The target was the endoribonuclease YoeB from Cyanobacteriota.

Target sequence: MPKGKKRKNKKQPPSSESNQPSSYSLAPVFHEQFKEDLRWWAANNQKIYDKVFDLIEDILDGDPFTGKGHPEPLKYMNYSGVWSRRIDQEHRIVYRVHNQKIHFLQGRYHY

Starting minibinder: QVEELLGSKEGKKAMRKMMRLYFDLEYMVFVFIKALKRRIEEKEESGESTEEAEAQLEIAKKKYENFDKAFGILLDEYGERLAAQ

Structure prediction before any mutation:
Amino acid sequence: MPKGKKRKNKKQPPSSESNQPSSYSLAPVFHEQFKEDLRWWAANNQKIYDKVFDLIEDILDGDPFTGKGHPEPLKYMNYSGVWSRRIDQEHRIVYRVHNQKIHFLQGRYHY
Amino acid sequence: QVEELLGSKEGKKAMRKMMRLYFDLEYMVFVFIKALKRRIEEKEESGESTEEAEAQLEIAKKKYENFDKAFGILLDEYGERLAAQ
Repeated sequence: MPKGKKRKNKKQPPSSESNQPSSYSLAPVFHEQFKEDLRWWAANNQKIYDKVFDLIEDILDGDPFTGKGHPEPLKYMNYSGVWSRRIDQEHRIVYRVHNQKIHFLQGRYHY
Repeated sequence: QVEELLGSKEGKKAMRKMMRLYFDLEYMVFVFIKALKRRIEEKEESGESTEEAEAQLEIAKKKYENFDKAFGILLDEYGERLAAQ
């Protein structure tokens, strides 16, 4: 069996975060690892680089917990609100919705 | 009023284009810095002076740091203005 696929976990539904904020988007925070991953894509695969921005846009402009790339909650140490979006079968965007911001943590590999 | 524009469909689109431009430019600066570091290594191996290349590297590093800080400040301000609605 290859790397673990995670099903969407209904026990931590995004609706507890509210189906708000409907009238404005959350501001992004781009962490250093995410920037490094983007530089990797810029150097090695332009199509994936473009895809990552499509996903960033979907996360920021819509509901961060539903949409493109099979949004999936992650258990990540003691952090709540950590989610992923699939870039392809091997790579994911990992982000966290916290304190009215969306933290982009990683954009390469399967966490 | 600015907050309403920033939250609008047009304002969000502009912010997305600005984010894309930022990352495109950051990558170009990063490549330039790597090229300077490689040139310094080559000059060290050949016994040539590295002084000019090292000066250029310090300028590029400072510009990169300033660029990164400015973007972070811009994003923080964007978030504060959206939250003030």

Every structure here, and the effect of every sequence change, was inferred by computational prediction rather than measured.

We begin with K12->H and E26->W, which lowered predicted affinity from the starting baseline. Binder K12 had only grazed the target, whereas histidine rested against target Y24 and P28. Tryptophan covered target R39, A42 and A43, but gave up the glutamate's salt bridge to R39, and the binder shifted. That arginine may have preferred an acidic partner. The starting sequence remained the working design.

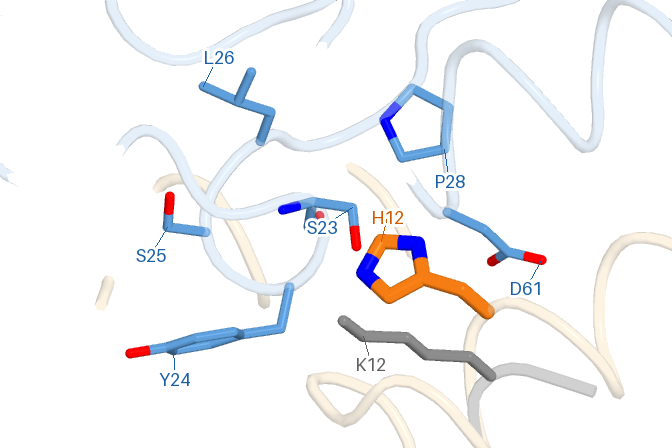
K12->H near target Y24, P28 and D61, with the old side chain gray, the new one orange and target residues blue. The close-ups each come from a single predicted structure, whose polar contacts are dashed; the text counts only contacts that most of the models share.

When R16->L and Y27->W were applied, predicted binding went down. Leucine lay against target I56 and E57 but could not replace the salt bridge to D61. Tryptophan reached only target A43, where tyrosine had also covered R39 and A42. The binder moved, and its F23 left target F30 and F53, a plausible cost. Neither mutation was kept.

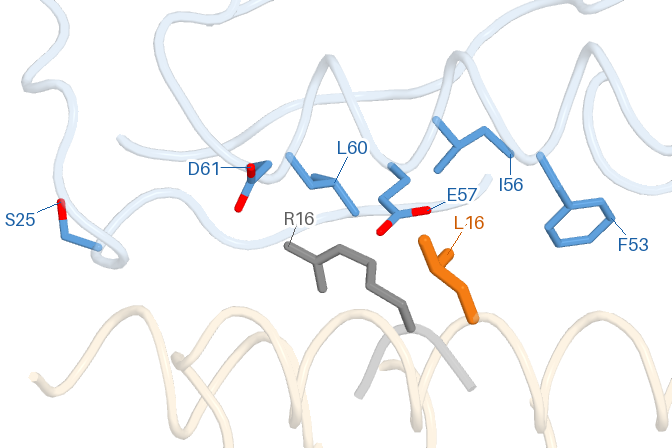
R16->L beside target I56, E57, L60 and D61.

Next came Y64->W with G72->E, and this mutant's modelled binding was stronger than the working design's. Neither new side chain touched the target steadily, so direct contacts did not explain the gain. Elsewhere, binder Y22 gained a hydrogen bond to target K35, and binder F23 reached target F34, suggesting an indirect effect. Both mutations were carried forward.

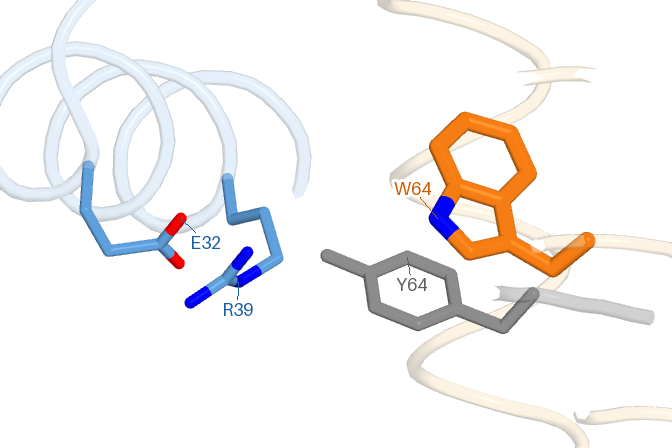
Y64->W with target E32 and R39.

With the binder carrying R16->E and F23->K, expected affinity fell sharply, and the mutant was dropped. No reliable bound arrangement emerged. Binder F23 had nestled among target F30, F34, K35, L38 and F53, a largely hydrophobic patch ill suited to lysine, while glutamate reversed a charge that had paired with target D61. Either could have done the damage.

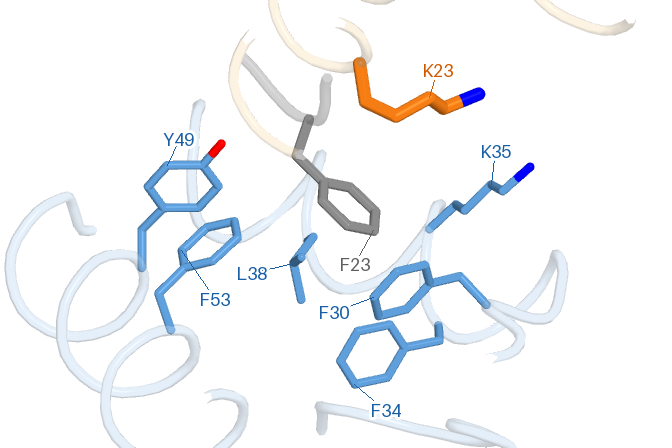
F23->K, overlaid on the earlier pose, among target F30, F34, L38 and F53.

After R16->T and R20->H, computed affinity was much lower, so the working design stood. Threonine retained target E57 and histidine retained target F53, but the salt bridges to D61 and D50 disappeared, along with a contact to Y49. Shortening both side chains at once may have left too little of this target helix covered.

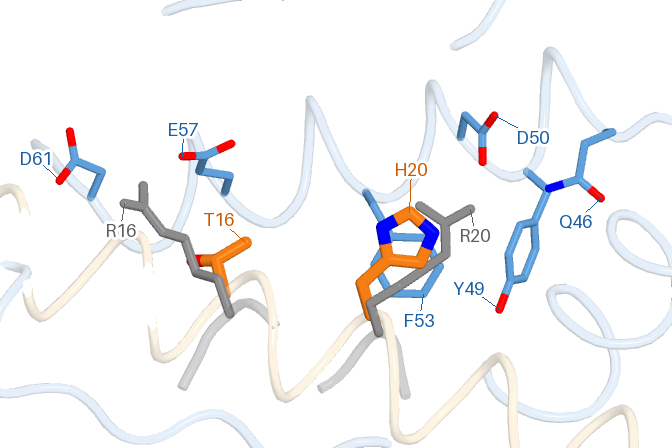
R16->T and R20->H facing target Y49, D50, F53, E57 and D61.

The mutant with D24->V and Y27->L badly underperformed the working design in predicted binding and was discarded. Valine lost the aspartate's hydrogen bonds to target Y49, and leucine touched target R39 without reaching A42 or A43. Binder R20 also switched its salt bridge from target D50 to E57. The polar anchor, the broad ring, or both probably mattered.

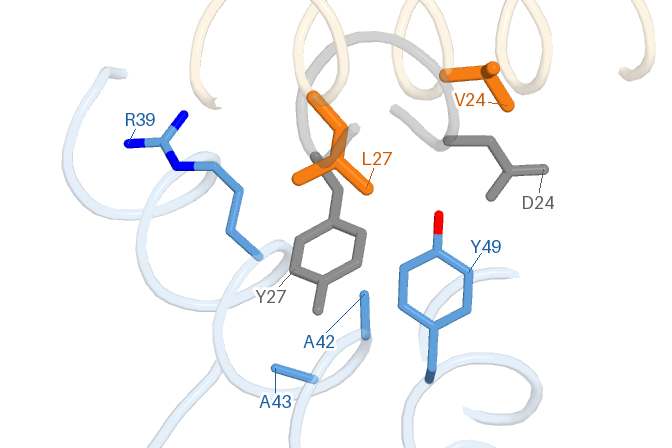
D24->V and Y27->L with target R39, A42, A43 and Y49.

Against the working design, E26->D and K37->E raised predicted affinity, and both were kept. The shorter acid preserved the salt bridge to target R39, while position 37 made no steady contact before or after. Binder W64 now leaned on R39, and binder F71 on target F30. That packing may have outweighed binder M19 leaving target P28 and binder D68 approaching the like-charged target E32.

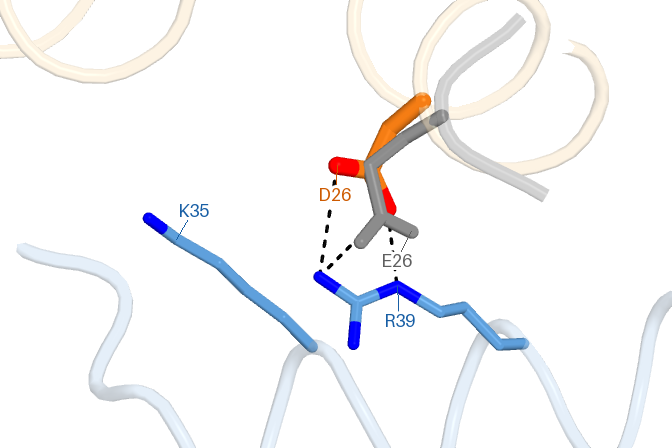
E26->D near target K35 and R39.

When R16->M and M19->I were introduced, modelled binding went up. Methionine surrendered the salt bridge to target D61 but lay along F53, I56 and E57, and binder K12 took over D61. Isoleucine kept target F30 and exchanged L60 for F53. Binder D68 also moved clear of target E32. Better hydrophobic fit or less repulsion may have helped, though neither mutation was tested alone. This became the working design.

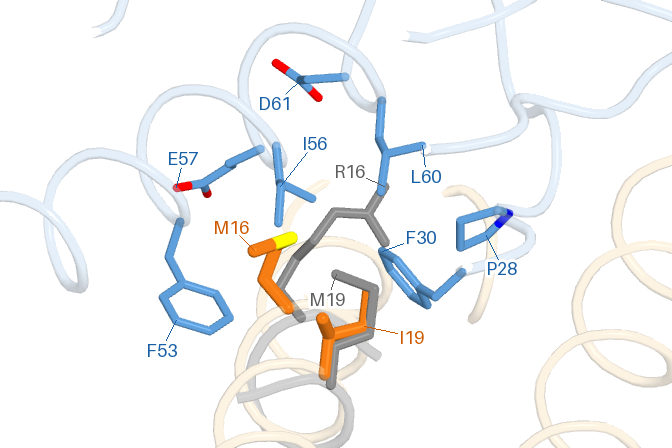
R16->M and M19->I among target F30, F53, I56, E57 and L60.

For the mutant combining A14->L and M16->L, computed binding was on par with the working design, which stayed in place. Position 14 had no lasting target contact either way. Leucine 16 kept target E57 and traded F53 and I56 for L60, apparently an even exchange of nonpolar surface.

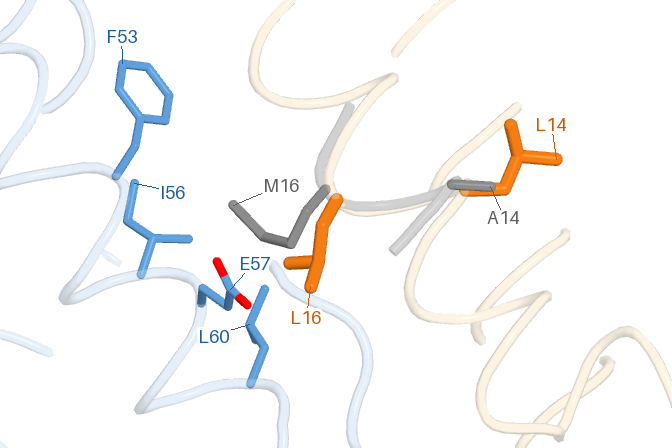
A14->L and M16->L with target F53, I56, E57 and L60.

Once the binder carried M16->D and I19->W, its predicted affinity fell, and the pair was set aside. Tryptophan kept target F30 and reached P28 and L60 in place of F53. Aspartate lost methionine's contacts with target F53 and I56 and brought a negative charge beside E57. Repulsion was a reasonable suspect, although the bulky ring could have contributed.

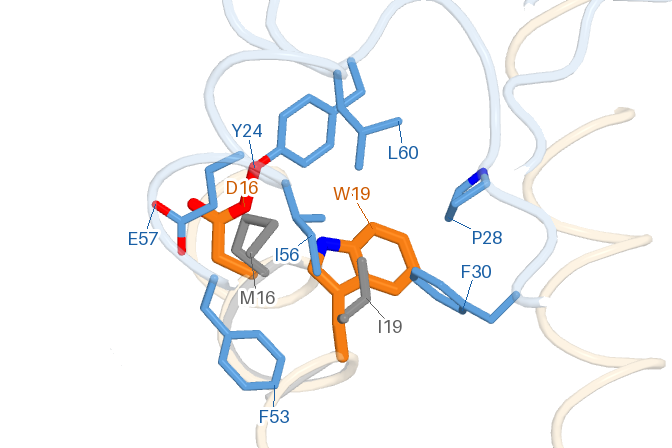
M16->D and I19->W near target P28, F30, F53, E57 and L60.

After M16->N and F30->Y, expected affinity was about the same, and neither was adopted. At binder position 30, either ring rested on target R39. Asparagine left target F53 and I56 but hydrogen-bonded to D61, suggesting that a neutral polar contact could substitute for hydrophobic packing here.

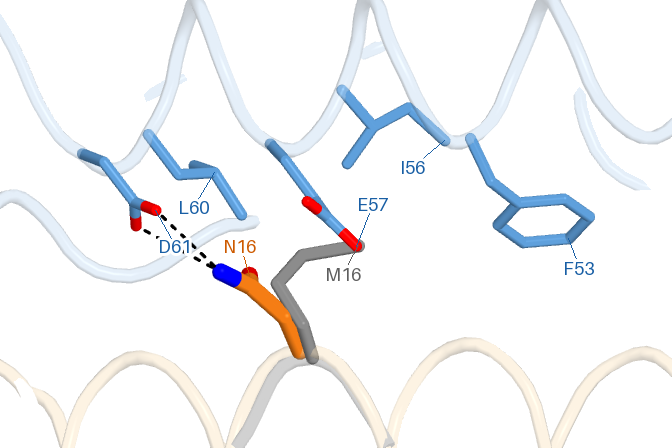
M16->N beside target F53, I56, E57 and D61.

In modelled binding, the mutant bearing D24->P and D26->I trailed far behind the working design and was rejected. Proline touched target A42 and Y49 without the aspartate's hydrogen bonds, isoleucine abandoned the salt bridge to target R39, and the binder repositioned. Losing both polar anchors probably hurt, and proline may also have strained the helix.

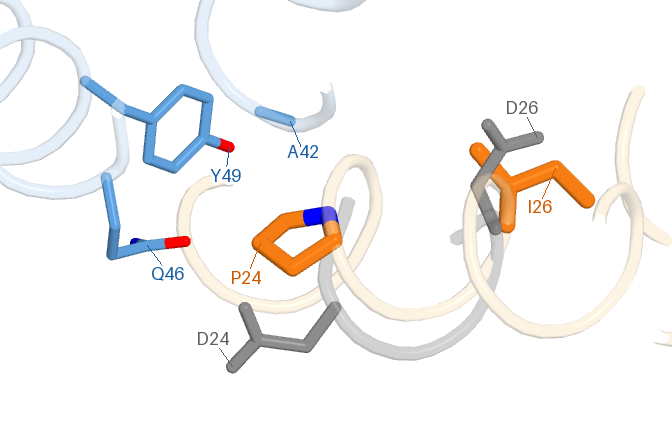
D24->P and D26->I near target A42, Q46 and Y49, with the old binder overlaid on the new pose.

Taking the working design as the baseline, K12->Q and R20->W left predicted affinity about level and were not retained. Glutamine replaced the salt bridge to target D61 with a hydrogen bond to S25. Tryptophan lay against target D50 and F53 without arginine's charge pairing. Both salt bridges therefore seemed replaceable.

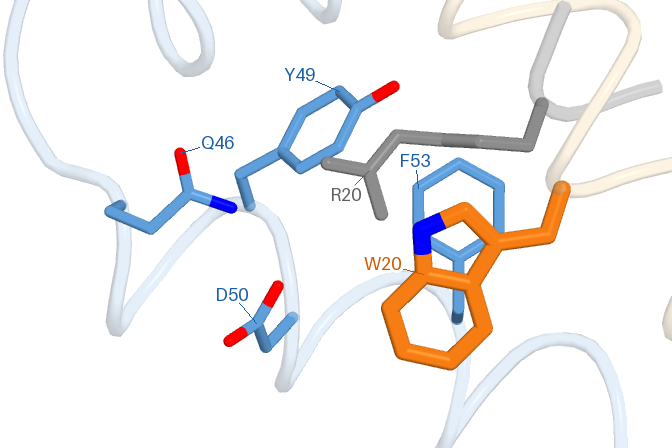
R20->W facing target Y49, D50 and F53.

When D68->Y and D76->W were applied, computed binding went down, leaving the working design unchanged. Tyrosine still touched target K35 and tryptophan just brushed target K101, but both salt bridges were gone. Binder Y22 also lost hold of K35. One or both lysines apparently favored an acid over a ring.

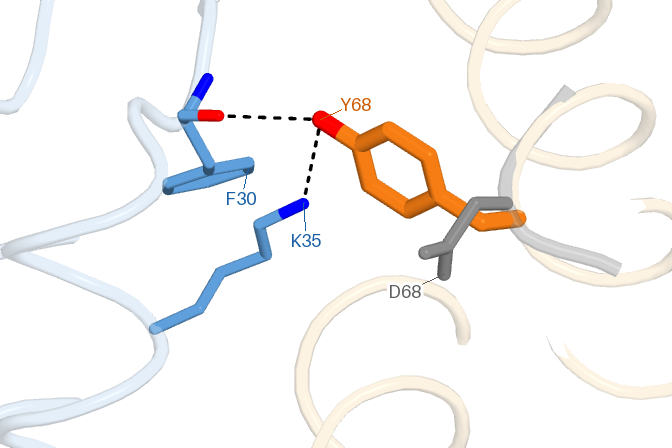
D68->Y beside target F30 and K35.

Then came D26->Y with W64->Q, whose predicted binding was far weaker than the working design's. Tyrosine met target R39 with no countercharge, and glutamine lost the tryptophan's contact with it. The binder shifted, pulling its F23 off target F30. This again suggested that R39 was sensitive to its partners, and both mutations were dropped.

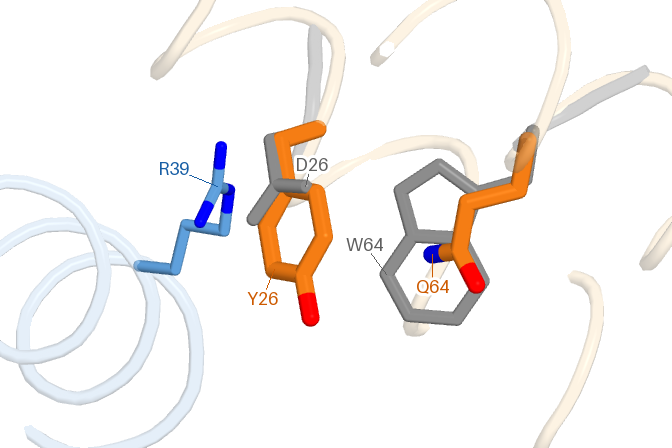
D26->Y and W64->Q around target R39, with the old binder overlaid on the new pose.

With R20->Q and G79->L in the binder, expected affinity fell, so neither stayed. Glutamine kept target F53 but lost Y49 and the salt bridge to D50. Leucine settled against target A27, which glycine had hardly reached, while binder L75 left target F30. Either reduced bulk at position 20 or disturbed packing near 79 could have been responsible.

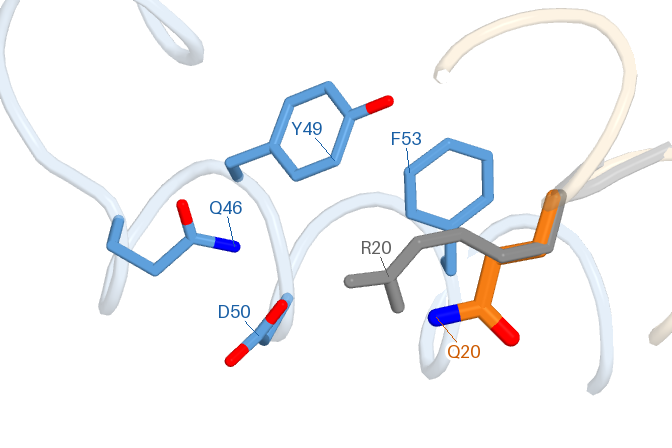
R20->Q near target Y49, D50 and F53.

After R20->M and Y27->F, modelled affinity was essentially the same, and the working design stood. Phenylalanine covered target R39, A42 and A43 as tyrosine had, so the hydroxyl seemed dispensable. Methionine held only target F53, though a new salt bridge from binder E72 to target K35 may have compensated.

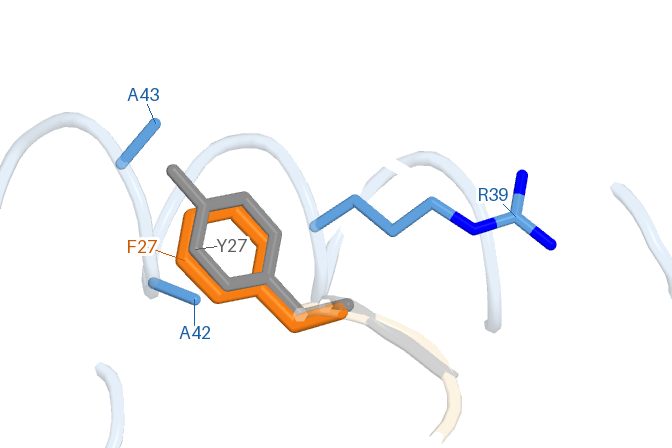
Y27->F against target R39, A42 and A43.

The best design overall thus carried R16->M, M19->I, E26->D, K37->E, Y64->W and G72->E. It was predicted to bind far better than the start, with a confidently modelled interface.

Final sequence: QVEELLGSKEGKKAMMKMIRLYFDLDYMVFVFIKALERRIEEKEESGESTEEAEAQLEIAKKKWENFDKAFEILLDEYGERLAAQ

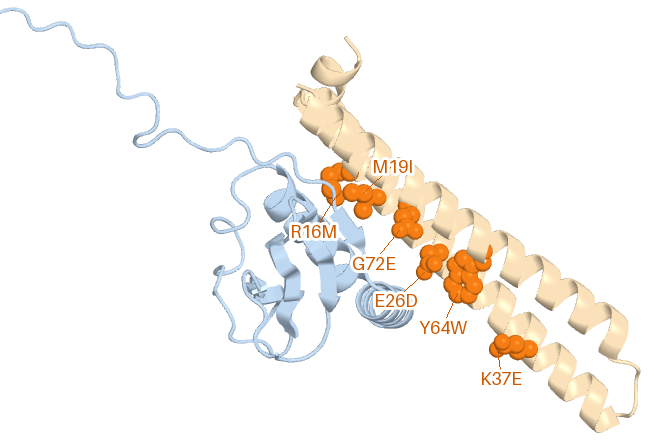
The final complex, with the target pale blue, the binder pale orange and the mutated side chains as orange spheres.

So what did this target want? The predictions favored a hydrophobic center, with binder F23 among target F30, F34, L38 and F53, supported by binder M16, I19, F71 and L75. Around it they favored binder acids: D24 hydrogen-bonded to target Y49, and D26, D68 and D76 paired with target R39, K35 and K101, respectively. Tyrosine or phenylalanine suited binder position 27, while binder W64 and F30 added rings beside target R39.

Binder positions 12, 16 and 20 were more forgiving. Position 12 accepted lysine or glutamine, 16 accepted methionine, leucine or asparagine, and 20 accepted arginine, tryptophan or methionine, though mutants with histidine or glutamine there fared worse. Because mutations came in pairs, individual blame remained uncertain, but the predictions argued against lysine at 23, an acid at 16, leucine or tryptophan at 27, and trading the anchoring acids for nonpolar or aromatic side chains.